The starting design is a 71-residue helical minibinder directed at a STAS domain-containing protein from Mycobacterium. The structures and binding effects described here are a prediction model's estimates, and none has been measured.

Target sequence: MRRHGVLSSAAGLGPFAHLGWGYCGQEEFRVRAGEYISDGLAADQCIEYVADRDGQSLRAELAEIGFDDAVKSGRIHVTPAEDFFAFTSDGLVDPRATIAKRLGATEHAVSTGYSGLRAAVDDTPVARTPEQREALACYEQLLDREMLTAPFSALCAYDTTVLRDAAGELICLHPFVGGGAVGFRLFAEQDAGFALAGEIDVTDSDTFVTAIGRVLAVQGRDALVVDASGLDFTTHHQLLALDRHARAVDRQVVLRTGQPVIARLAQLLELTNVRVEE

Starting design: MNELIKDMIEFVKEAAEGVNDDVGAVIKEIGDQYAKKMEKLGEDDSESIYRIFERFVAQVEELVKDFEEED

Predicted structure:
């Protein structure tokens, strides 16, 4: 299973990491971004700092937290959010066009001598409405898959005072998350599958239903393989929800688990489109 | 720790009586698996042990709610 977990800080992550962070207030965002940026500078990565403010404001923020020299030398690029993402005519993030921009920027950084590209991004401005979150979730899961092989890492931050519980819809699509926003992670794994890790209780039930529905809607027609060896807790309700969504799109799901209780629950429930295997 | 394992065993016994034998067997297996998880942590990690116990109770309660016998 790909490296994943719940973190208390944004420090210590490598060049392929994808971190979702629910923050409360701009001070917390800047602390997490500073940690993430510091590791990038130490790893000789090209850095992007992205938020919904103009370039002069972003440079001033970076200077306040100690990165003035790195900004002036071109090690850190400030990018307003509208320049980081590509948008559809409806003003929604265009997932594939944005991925193409990110991969192009990554290739450019490597061609100029950096070890890769590293972004600290405030995603809140593109996640405010349900339609925005649908588009952004598609981008996040597709980008996460590109990060299996491309040297692009990202801190994706979400303001929980603005997004509230809806922040969990995006944060759960990252292998690494900050604590308190969502109990589970659903992220890209090798062999075109997904990993499901953490805990899904009643408070995460709606978020899980939303996340799995989005994954099933975007992926191909082959059976979806989900490695749930890192899933520490779920109830039978989540297995039923997964089966219901898989049936709705006429798709098979293979759920791999190291926990005999999940296999026994699946047998008890007589699932039709979900097969549990070890 | 021993009191919590005893509480778990009694809870499993009571929950299994409220459902049919197939579901009851699953509940007993769940209790077994959670007891093993708690034993691996040792007595000094009491916060983790109580959290695992709470998860065990939640899992069994949802099963009983959905599968309880009405006869």
């Amino acid at each position: 299973m790909r490296r994943h977990g719940v973190l208390s800080s944004a420090a210590g992550l490598g060049p392929f990491a994808h971190l979702g962070w629910g923050y409360c207030g701009q001070e917390e965002f800047r602390v997490r971004a500073g940690e993430y940026i510091s590791d990038g500078l130490a790893a000789d990565q090209c850095i992007e700092y992205v938020a919904d403010r103009d370039g002069q404001s972003l440079r001033a923020e970076l200077a306040e937290i100690g990165f003035d020299d790195a900004v002036k030398s071109g090690r850190i690029h400030v990018t307003p959010a509208e320049d980081f993402f590509a948008f559809t005519s409806d003003g929604l993030v265009d997932p594939r066009a944005t991925i193409a921009k990110r991969l192009g920027a990554t290739e450019h950084a490597v061609s100029t001598g950096y070890s890769g590209l590293r972004a600290a991004v405030d995603d809140t401005p593109v996640a405010r409405t349900p339609e925005q979150r649908e588009a952004l979730a598609c981008y996040e899961q597709l980008l996460d898959r590109e990060m299996l092989t491309a040297p692009f890492s990202a801190l994706c931050a979400y303001d929980t005072t603005v997004l509230r519980d809806a922040a969990g819809e995006l944060i759960c699509l990252h292998p690494f998350v900050g604590g308190g926003a969502v109990g589970f992670r659903l992220f890209a794994e090798q062999d075109a599958g997904f990993a499901l890790a953490g805990e899904i209780d009643v408070t995460d039930s709606d978020t899980f239903v939303t996340a799995i529905g989005r994954v099933l809607a975007v992926q191909g027609r082959d059976a979806l393989v989900v490695d749930a060896s890192g899933l520490d807790f779920t109830t039978h309700h989540q297995l039923l929800a997964l089966d219901r969504h898989a049936r709705a799109v006429d798709r098979q799901v293979v759920l791999r688990t190291g926990q005999p209780v999940i296999a026994r629950l699946a047998q008890l429930l007589e699932l039709t489109n979900v097969r549990v295997e070890e | 720790m021993n009191e919590l394992i005893k509480d778990m065993i009694e809870f499993v016994k009571e929950a299994a009586e409220g459902v049919n034998d197939d579901v009851g067997a699953v509940i007993k297996e769940i209790g077994d698996q959670y007891a093993k998880k708690m034993e691996k942590l040792g007595e000094d990690d009491s916060e983790s042990i109580y959290r695992i116990f709470e998860r065990f109770v939640a899992q069994v309660e949802e099963l009983v709610k959905d599968f309880e016998e009405e006869d």

Binder residues are numbered up to 71, and all target residues discussed are numbered 199 or higher. On the binder's second helix, Val23 rests on Leu268, Val26 and Glu29 on Arg264, Ile30 on Val261, and Gln33 on Pro260 and Val261. On the third helix, Arg51 pairs with Glu199, Arg55 with Glu199 and Asp201, and Gln59 hydrogen-bonds to the Thr234 backbone. Further along, Glu62 and Asp66 hydrogen-bond to His237 and His236, while Leu63 and Phe67 lie against a group of target leucines.

Each variant is built on and compared with the incumbent, the best design up to that point.

## Variant 1: Lys37Arg and Glu70Val

Lys37, on the second helix, grazes Asp232 and Gln259, while Glu70, at the end of the third, has no stable contact. In the model, the pair looks like a wash, and the starting design stays.

Arg37 only brushes Asp232, and Val70 finds no partner, which probably explains the indifference. Elsewhere, Val26 gains contact with Leu265, and Gln33 loses its hydrogen bond to the Val261 backbone.

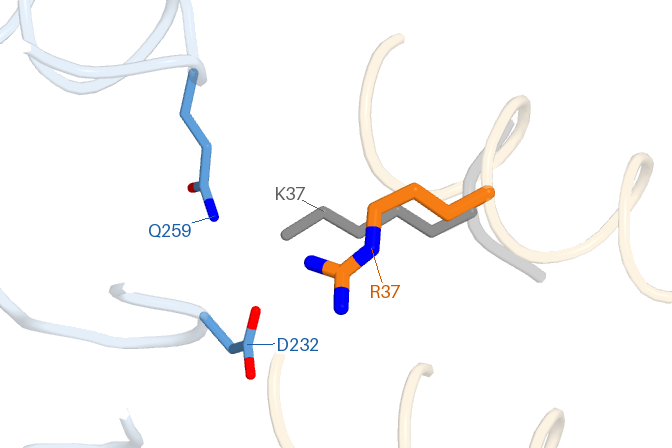
Lys37Arg is shown near Asp232 and Gln259, with the old side chain gray, the new one orange and target residues blue. Dashes in these pictures mark polar contacts in a single prediction; the text goes by what most predictions agree on, which may be fewer bonds.

## Variant 2: Gln33Asn and Phe67Val

Gln33 lies on Pro260 and Val261 and bonds to the latter's backbone, while Phe67 covers Leu268 and Leu269. The predicted outcome against the incumbent is a loss.

The shorter Asn33 still touches Val261 but hydrogen-bonds to Gln259 instead, and Val67 has no lasting contact. Glu62 also stops resting against His237. Leaving the two leucines uncovered may cost more than a few new contacts along the second helix return, though either change could be responsible.

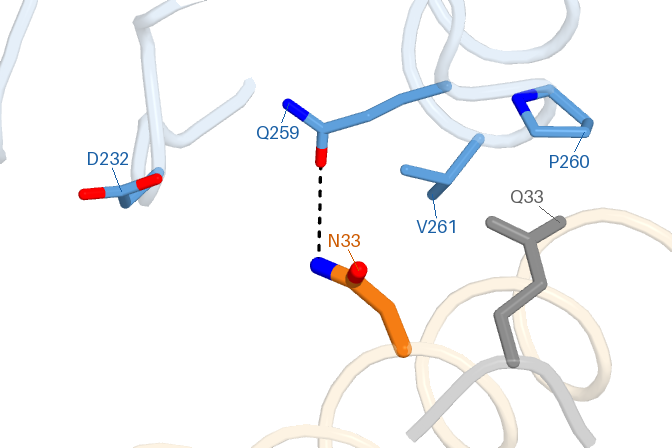
Gln33Asn is shown with Asp232, Gln259, Pro260 and Val261.

## Variant 3: Glu62Gln and Asp66Val

Glu62 and Asp66 lie against His237 and His236, respectively, each forming a hydrogen bond. After these changes, the predicted affinity is much lower.

The model cannot place the binder reliably, so new contacts are unknown. Carboxylates are good partners for histidine, and removing both plausibly undoes a polar anchor.

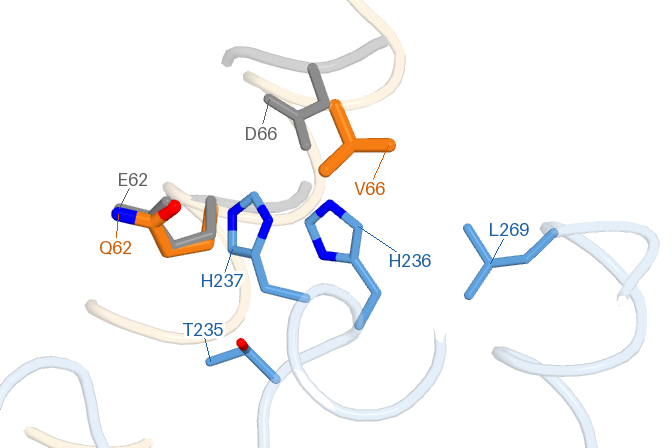
Glu62Gln and Asp66Val are shown laid onto the earlier design's pose, with Thr235, His236, His237 and Leu269.

## Variant 4: Glu29Arg and Gln33Thr

Glu29 forms a salt bridge with Arg264, and Gln33 sits one turn away on Pro260 and Val261. Modelled recognition of the target is far poorer than in the incumbent.

No dependable pose emerges. Arg29 would put a positive charge beside Arg264, and the short, branched Thr33 may not reach glutamine's partners.

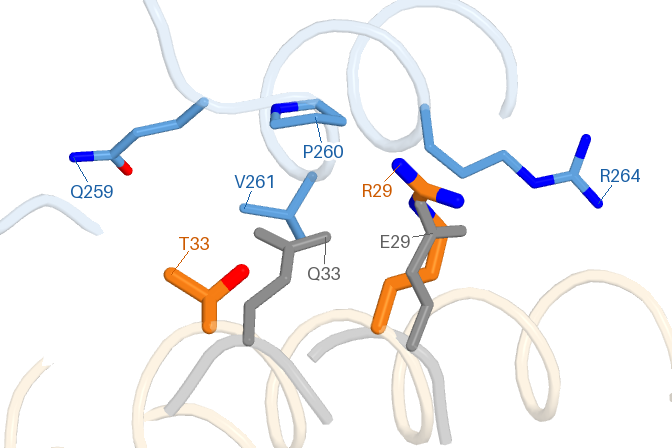
Glu29Arg and Gln33Thr are shown with Gln259, Pro260, Val261 and Arg264.

## Variant 5: Arg55Trp and Gln59Thr

Arg55 bridges Glu199 and Asp201 and leans on Phe233, while Gln59 bonds to the Thr234 backbone. The double change looks like a large step backward in the prediction.

The binder's placement becomes uncertain. A bulky, neutral tryptophan likely suits this acidic loop poorly, although the threonine's share cannot be separated.

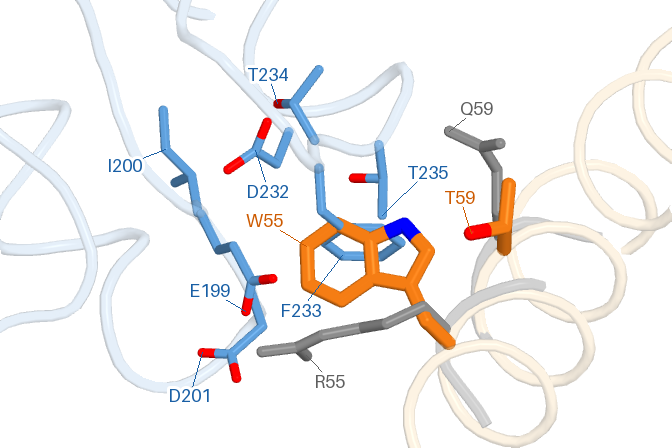
Arg55Trp and Gln59Thr are shown laid onto the earlier design's pose, with Glu199, Asp201, Phe233, Thr234 and their neighbors.

## Variant 6: Glu62Gln and Leu63Phe

Glu62 bonds to His237, and the adjacent Leu63 nestles against His236 and Leu265. The computed outcome is a large loss relative to the incumbent.

Again there is no trustworthy pose. Glu62Gln is shared with variant 3, which hints that the charge matters, but the larger Phe63 may also crowd the interface.

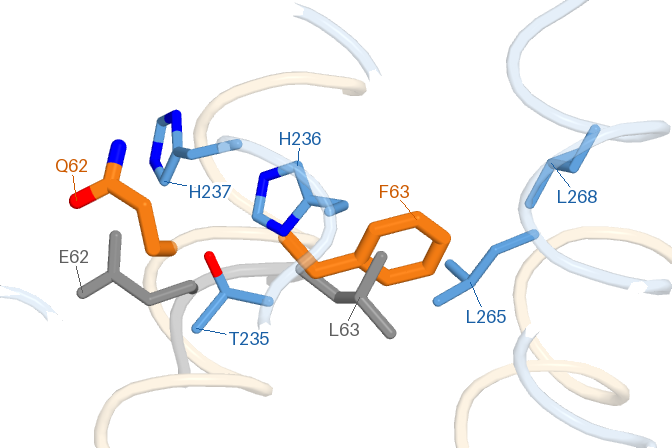
Leu63Phe and Glu62Gln are shown with Thr235, His236, His237, Leu265 and Leu268.

## Variant 7: Glu29Asp and Ile30His

Glu29 pairs with Arg264, and Ile30 makes a nonpolar contact with Val261. With both replaced, the expected affinity is much lower.

The model settles on no clear arrangement. Aspartate keeps the charge but may fall short of Arg264, and histidine brings a polar ring to a hydrophobic contact.

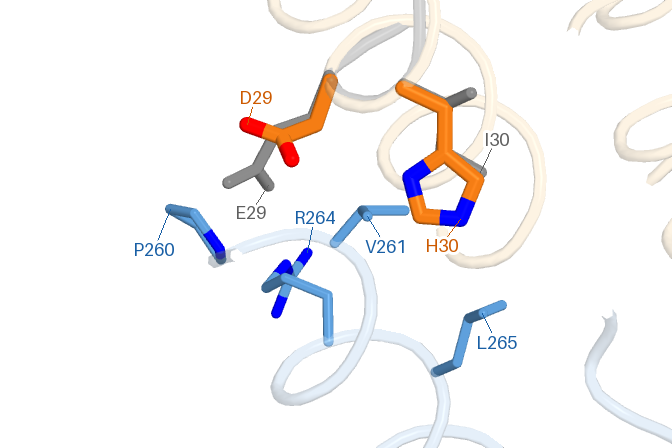
Glu29Asp and Ile30His are shown laid onto the earlier design's pose, with Pro260, Val261, Arg264 and Leu265.

## Variant 8: Val26Ala and Lys37Arg

Val26 rests on Arg264, and Lys37 lightly touches Asp232 and Gln259. Predicted recognition is poorer than in the incumbent.

Ala26 keeps the Arg264 contact, Arg37 skims Asp232, and Gln33 loses its backbone hydrogen bond. The last two also occur in the neutral variant 1. Suspicion therefore falls on Ala26 in this setting, but the contacts do not explain the loss.

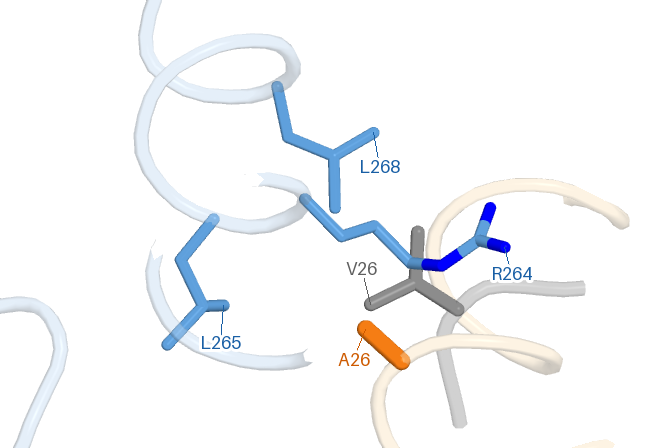
Val26Ala is shown with Arg264, Leu265 and Leu268.

## Variant 9: Asp66Val and Phe67Met

Asp66 hydrogen-bonds to His236, and Phe67 lies over Leu268 and Leu269. By the model's estimate, this pair is a step backward.

The pose is too uncertain to assign contacts. Valine cannot replace the bond to His236, a likely liability shared with variant 3, and flexible methionine may cover the leucines less well.

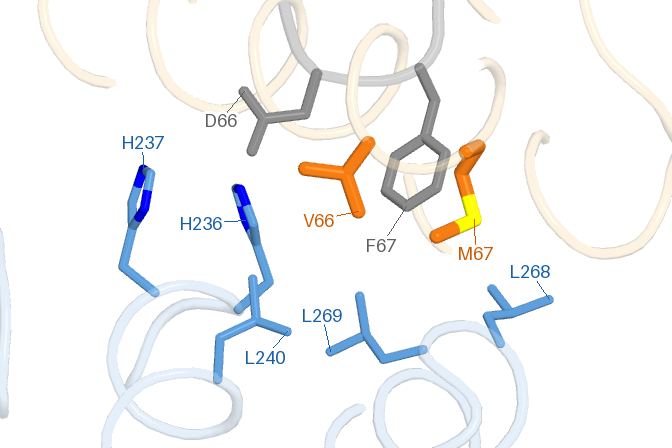
Phe67Met and Asp66Val are shown with His236, His237, Leu240, Leu268 and Leu269.

## Variant 10: Phe67Val and Glu70Val

Phe67 contacts Leu268 and Leu269, while Glu70 has no regular partner. The predicted outcome is a gain, and this variant becomes the incumbent.

The binder shifts on the target. Val67 only grazes the leucines, but Val70 now sits against Leu269 and Glu270. Val26 picks up Leu265, Glu29 picks up Val261, and Gln33 leaves Val261 to bond with Gln259. The Arg51 salt bridge to Glu199 is lost.

Each change has appeared before, with another partner and without benefit, so the two may cooperate. Removing the ring could let Val70 approach Leu269, and valine brings no negative charge toward Glu270.

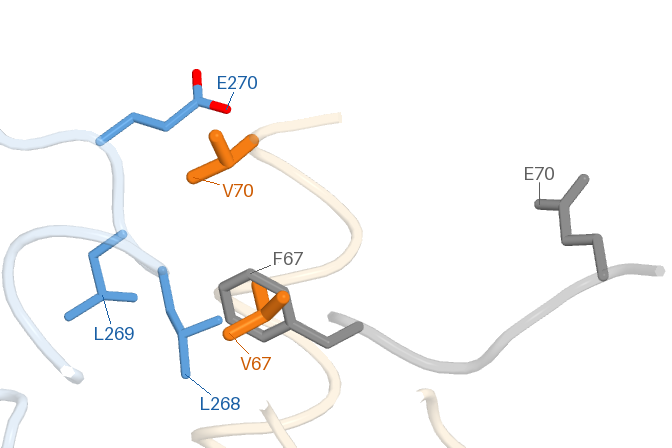
Phe67Val and Glu70Val are shown with Leu268, Leu269 and Glu270, the old binder laid onto the new pose.

## Variant 11: Gln33Asn and Leu63Phe

In the shifted pose, Gln33 lies on Phe233 and bonds to Gln259, while Leu63 still meets His236 and Leu265. After these changes, the modelled affinity is lower.

Asn33 keeps Phe233 but loses the hydrogen bond, and Phe63 retains leucine's partners without adding any. Reduced reach at 33 or excess bulk at 63 could be the cause, consistent with variants 2 and 6.

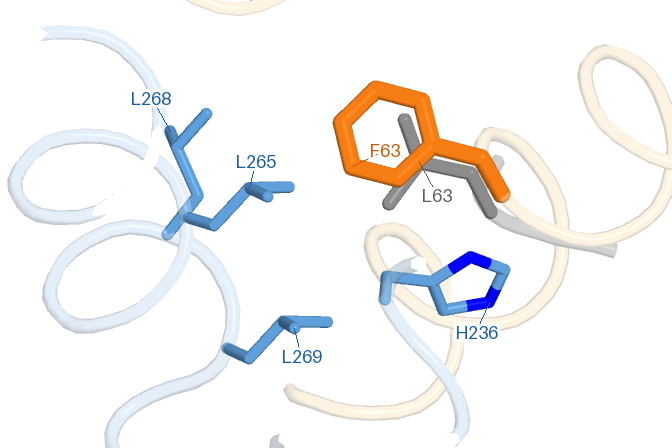
Leu63Phe is shown with His236, Leu265, Leu268 and Leu269.

## Variant 12: Ala25Leu and Gln59Asp

Ala25, on the second helix, scarcely reaches Arg264, and Gln59 now rests on Thr235. Predicted recognition is improved over the incumbent, and both changes are carried forward.

Leu25 lies against Arg264, whose long side chain offers some nonpolar surface. Asp59 only brushes Thr235, His236 and His237, though its charge may suit the histidines. Either could account for the gain.

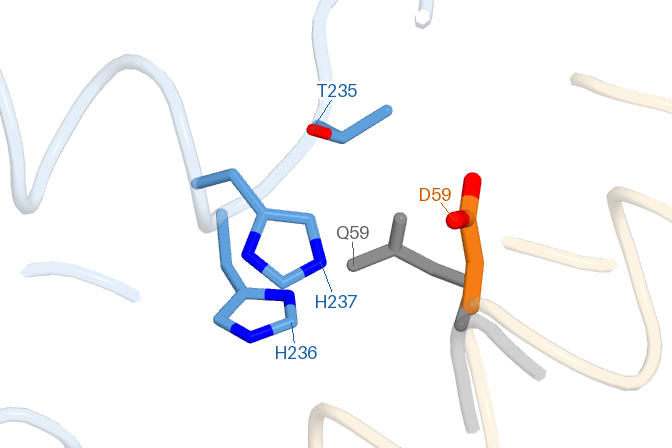
Gln59Asp is shown with Thr235, His236 and His237.

## Variant 13: Gln33Asn and Ala35Val

Gln33 contacts Phe233 and Gln259, while nearby Ala35 has no consistent target contact. In the model, this variant looks like a large step backward.

Asn33 again keeps only Phe233, Val35 stays out of contact, and Asp66 no longer lies closely against His236. These differences hardly explain so large a drop. Both new residues favor helices less than the old ones, so the second helix may be weakened.

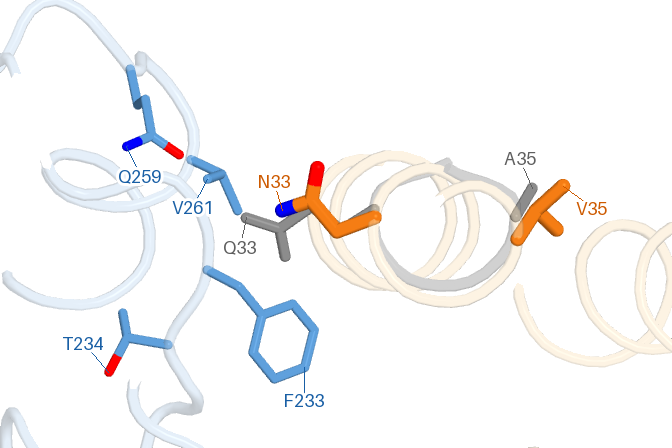
Gln33Asn and Ala35Val are shown with Phe233, Thr234, Gln259 and Val261.

## Variant 14: Val26Ala and Asp71Gln

Val26 now contacts Arg264, Leu265 and Leu268, and the terminal Asp71 sits close to the like-charged Glu270. The computed outcome is a gain, and this variant replaces the incumbent.

Ala26 retains only Arg264, and Gln33 loses its bond to Gln259, but Gln71 hydrogen-bonds to the Leu268 backbone. Trading charge repulsion for a hydrogen bond is the likelier source of the gain, since Val26Ala sheds contacts and accompanied a loss in variant 8. Neither change is tested alone.

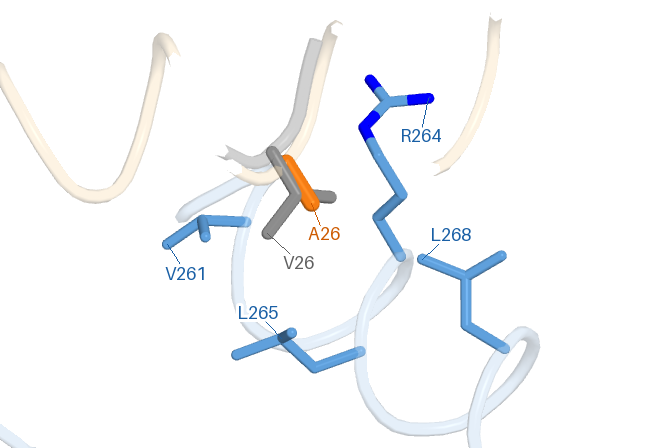
Val26Ala is shown with Val261, Arg264, Leu265 and Leu268.

## The final design

Variant 14 is the best design overall, with a confidently modelled interface and predicted binding far better than the starting design's. It carries Ala25Leu, Val26Ala, Gln59Asp, Phe67Val, Glu70Val and Asp71Gln.

Final sequence: MNELIKDMIEFVKEAAEGVNDDVGLAIKEIGDQYAKKMEKLGEDDSESIYRIFERFVADVEELVKDVEEVQ

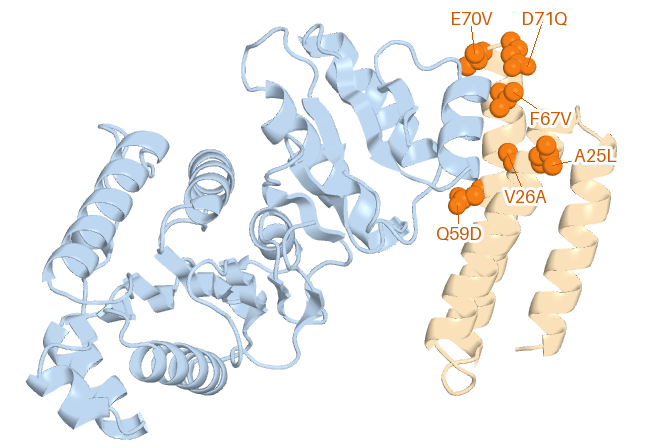
The final complex is shown with the target pale blue, the binder pale orange and the side chains that differ from the start as orange spheres.

## What the target wants

Along the binder's third helix, the predictions favor acids at 62 and 66 for the target's His237 and His236, with leucine at 63 against His236 and Leu265. They also favor valines at 67 and 70 together, the latter on Leu269, and a neutral hydrogen-bonding residue at 71.

On the second helix, the favored pattern surrounds Arg264 with Glu29 and the nonpolar Leu25 and Ala26, while Val23 covers Leu268. Gln33 and Tyr34 rest on Phe233. The acidic Glu199 and Asp201 draw basic partners: in the final pose Lys37 bridges both and Lys40 pairs with Glu199, while Arg55 lies on Val202.

The predictions argue against removing the acids at 62 and 66, reversing or shortening Glu29, shortening Gln33, placing histidine at 30 or large aromatics at 55 or 63, and leaving acids near Glu270. Because every variant pairs two changes, these preferences are inferences, and some may hold only in a particular pose.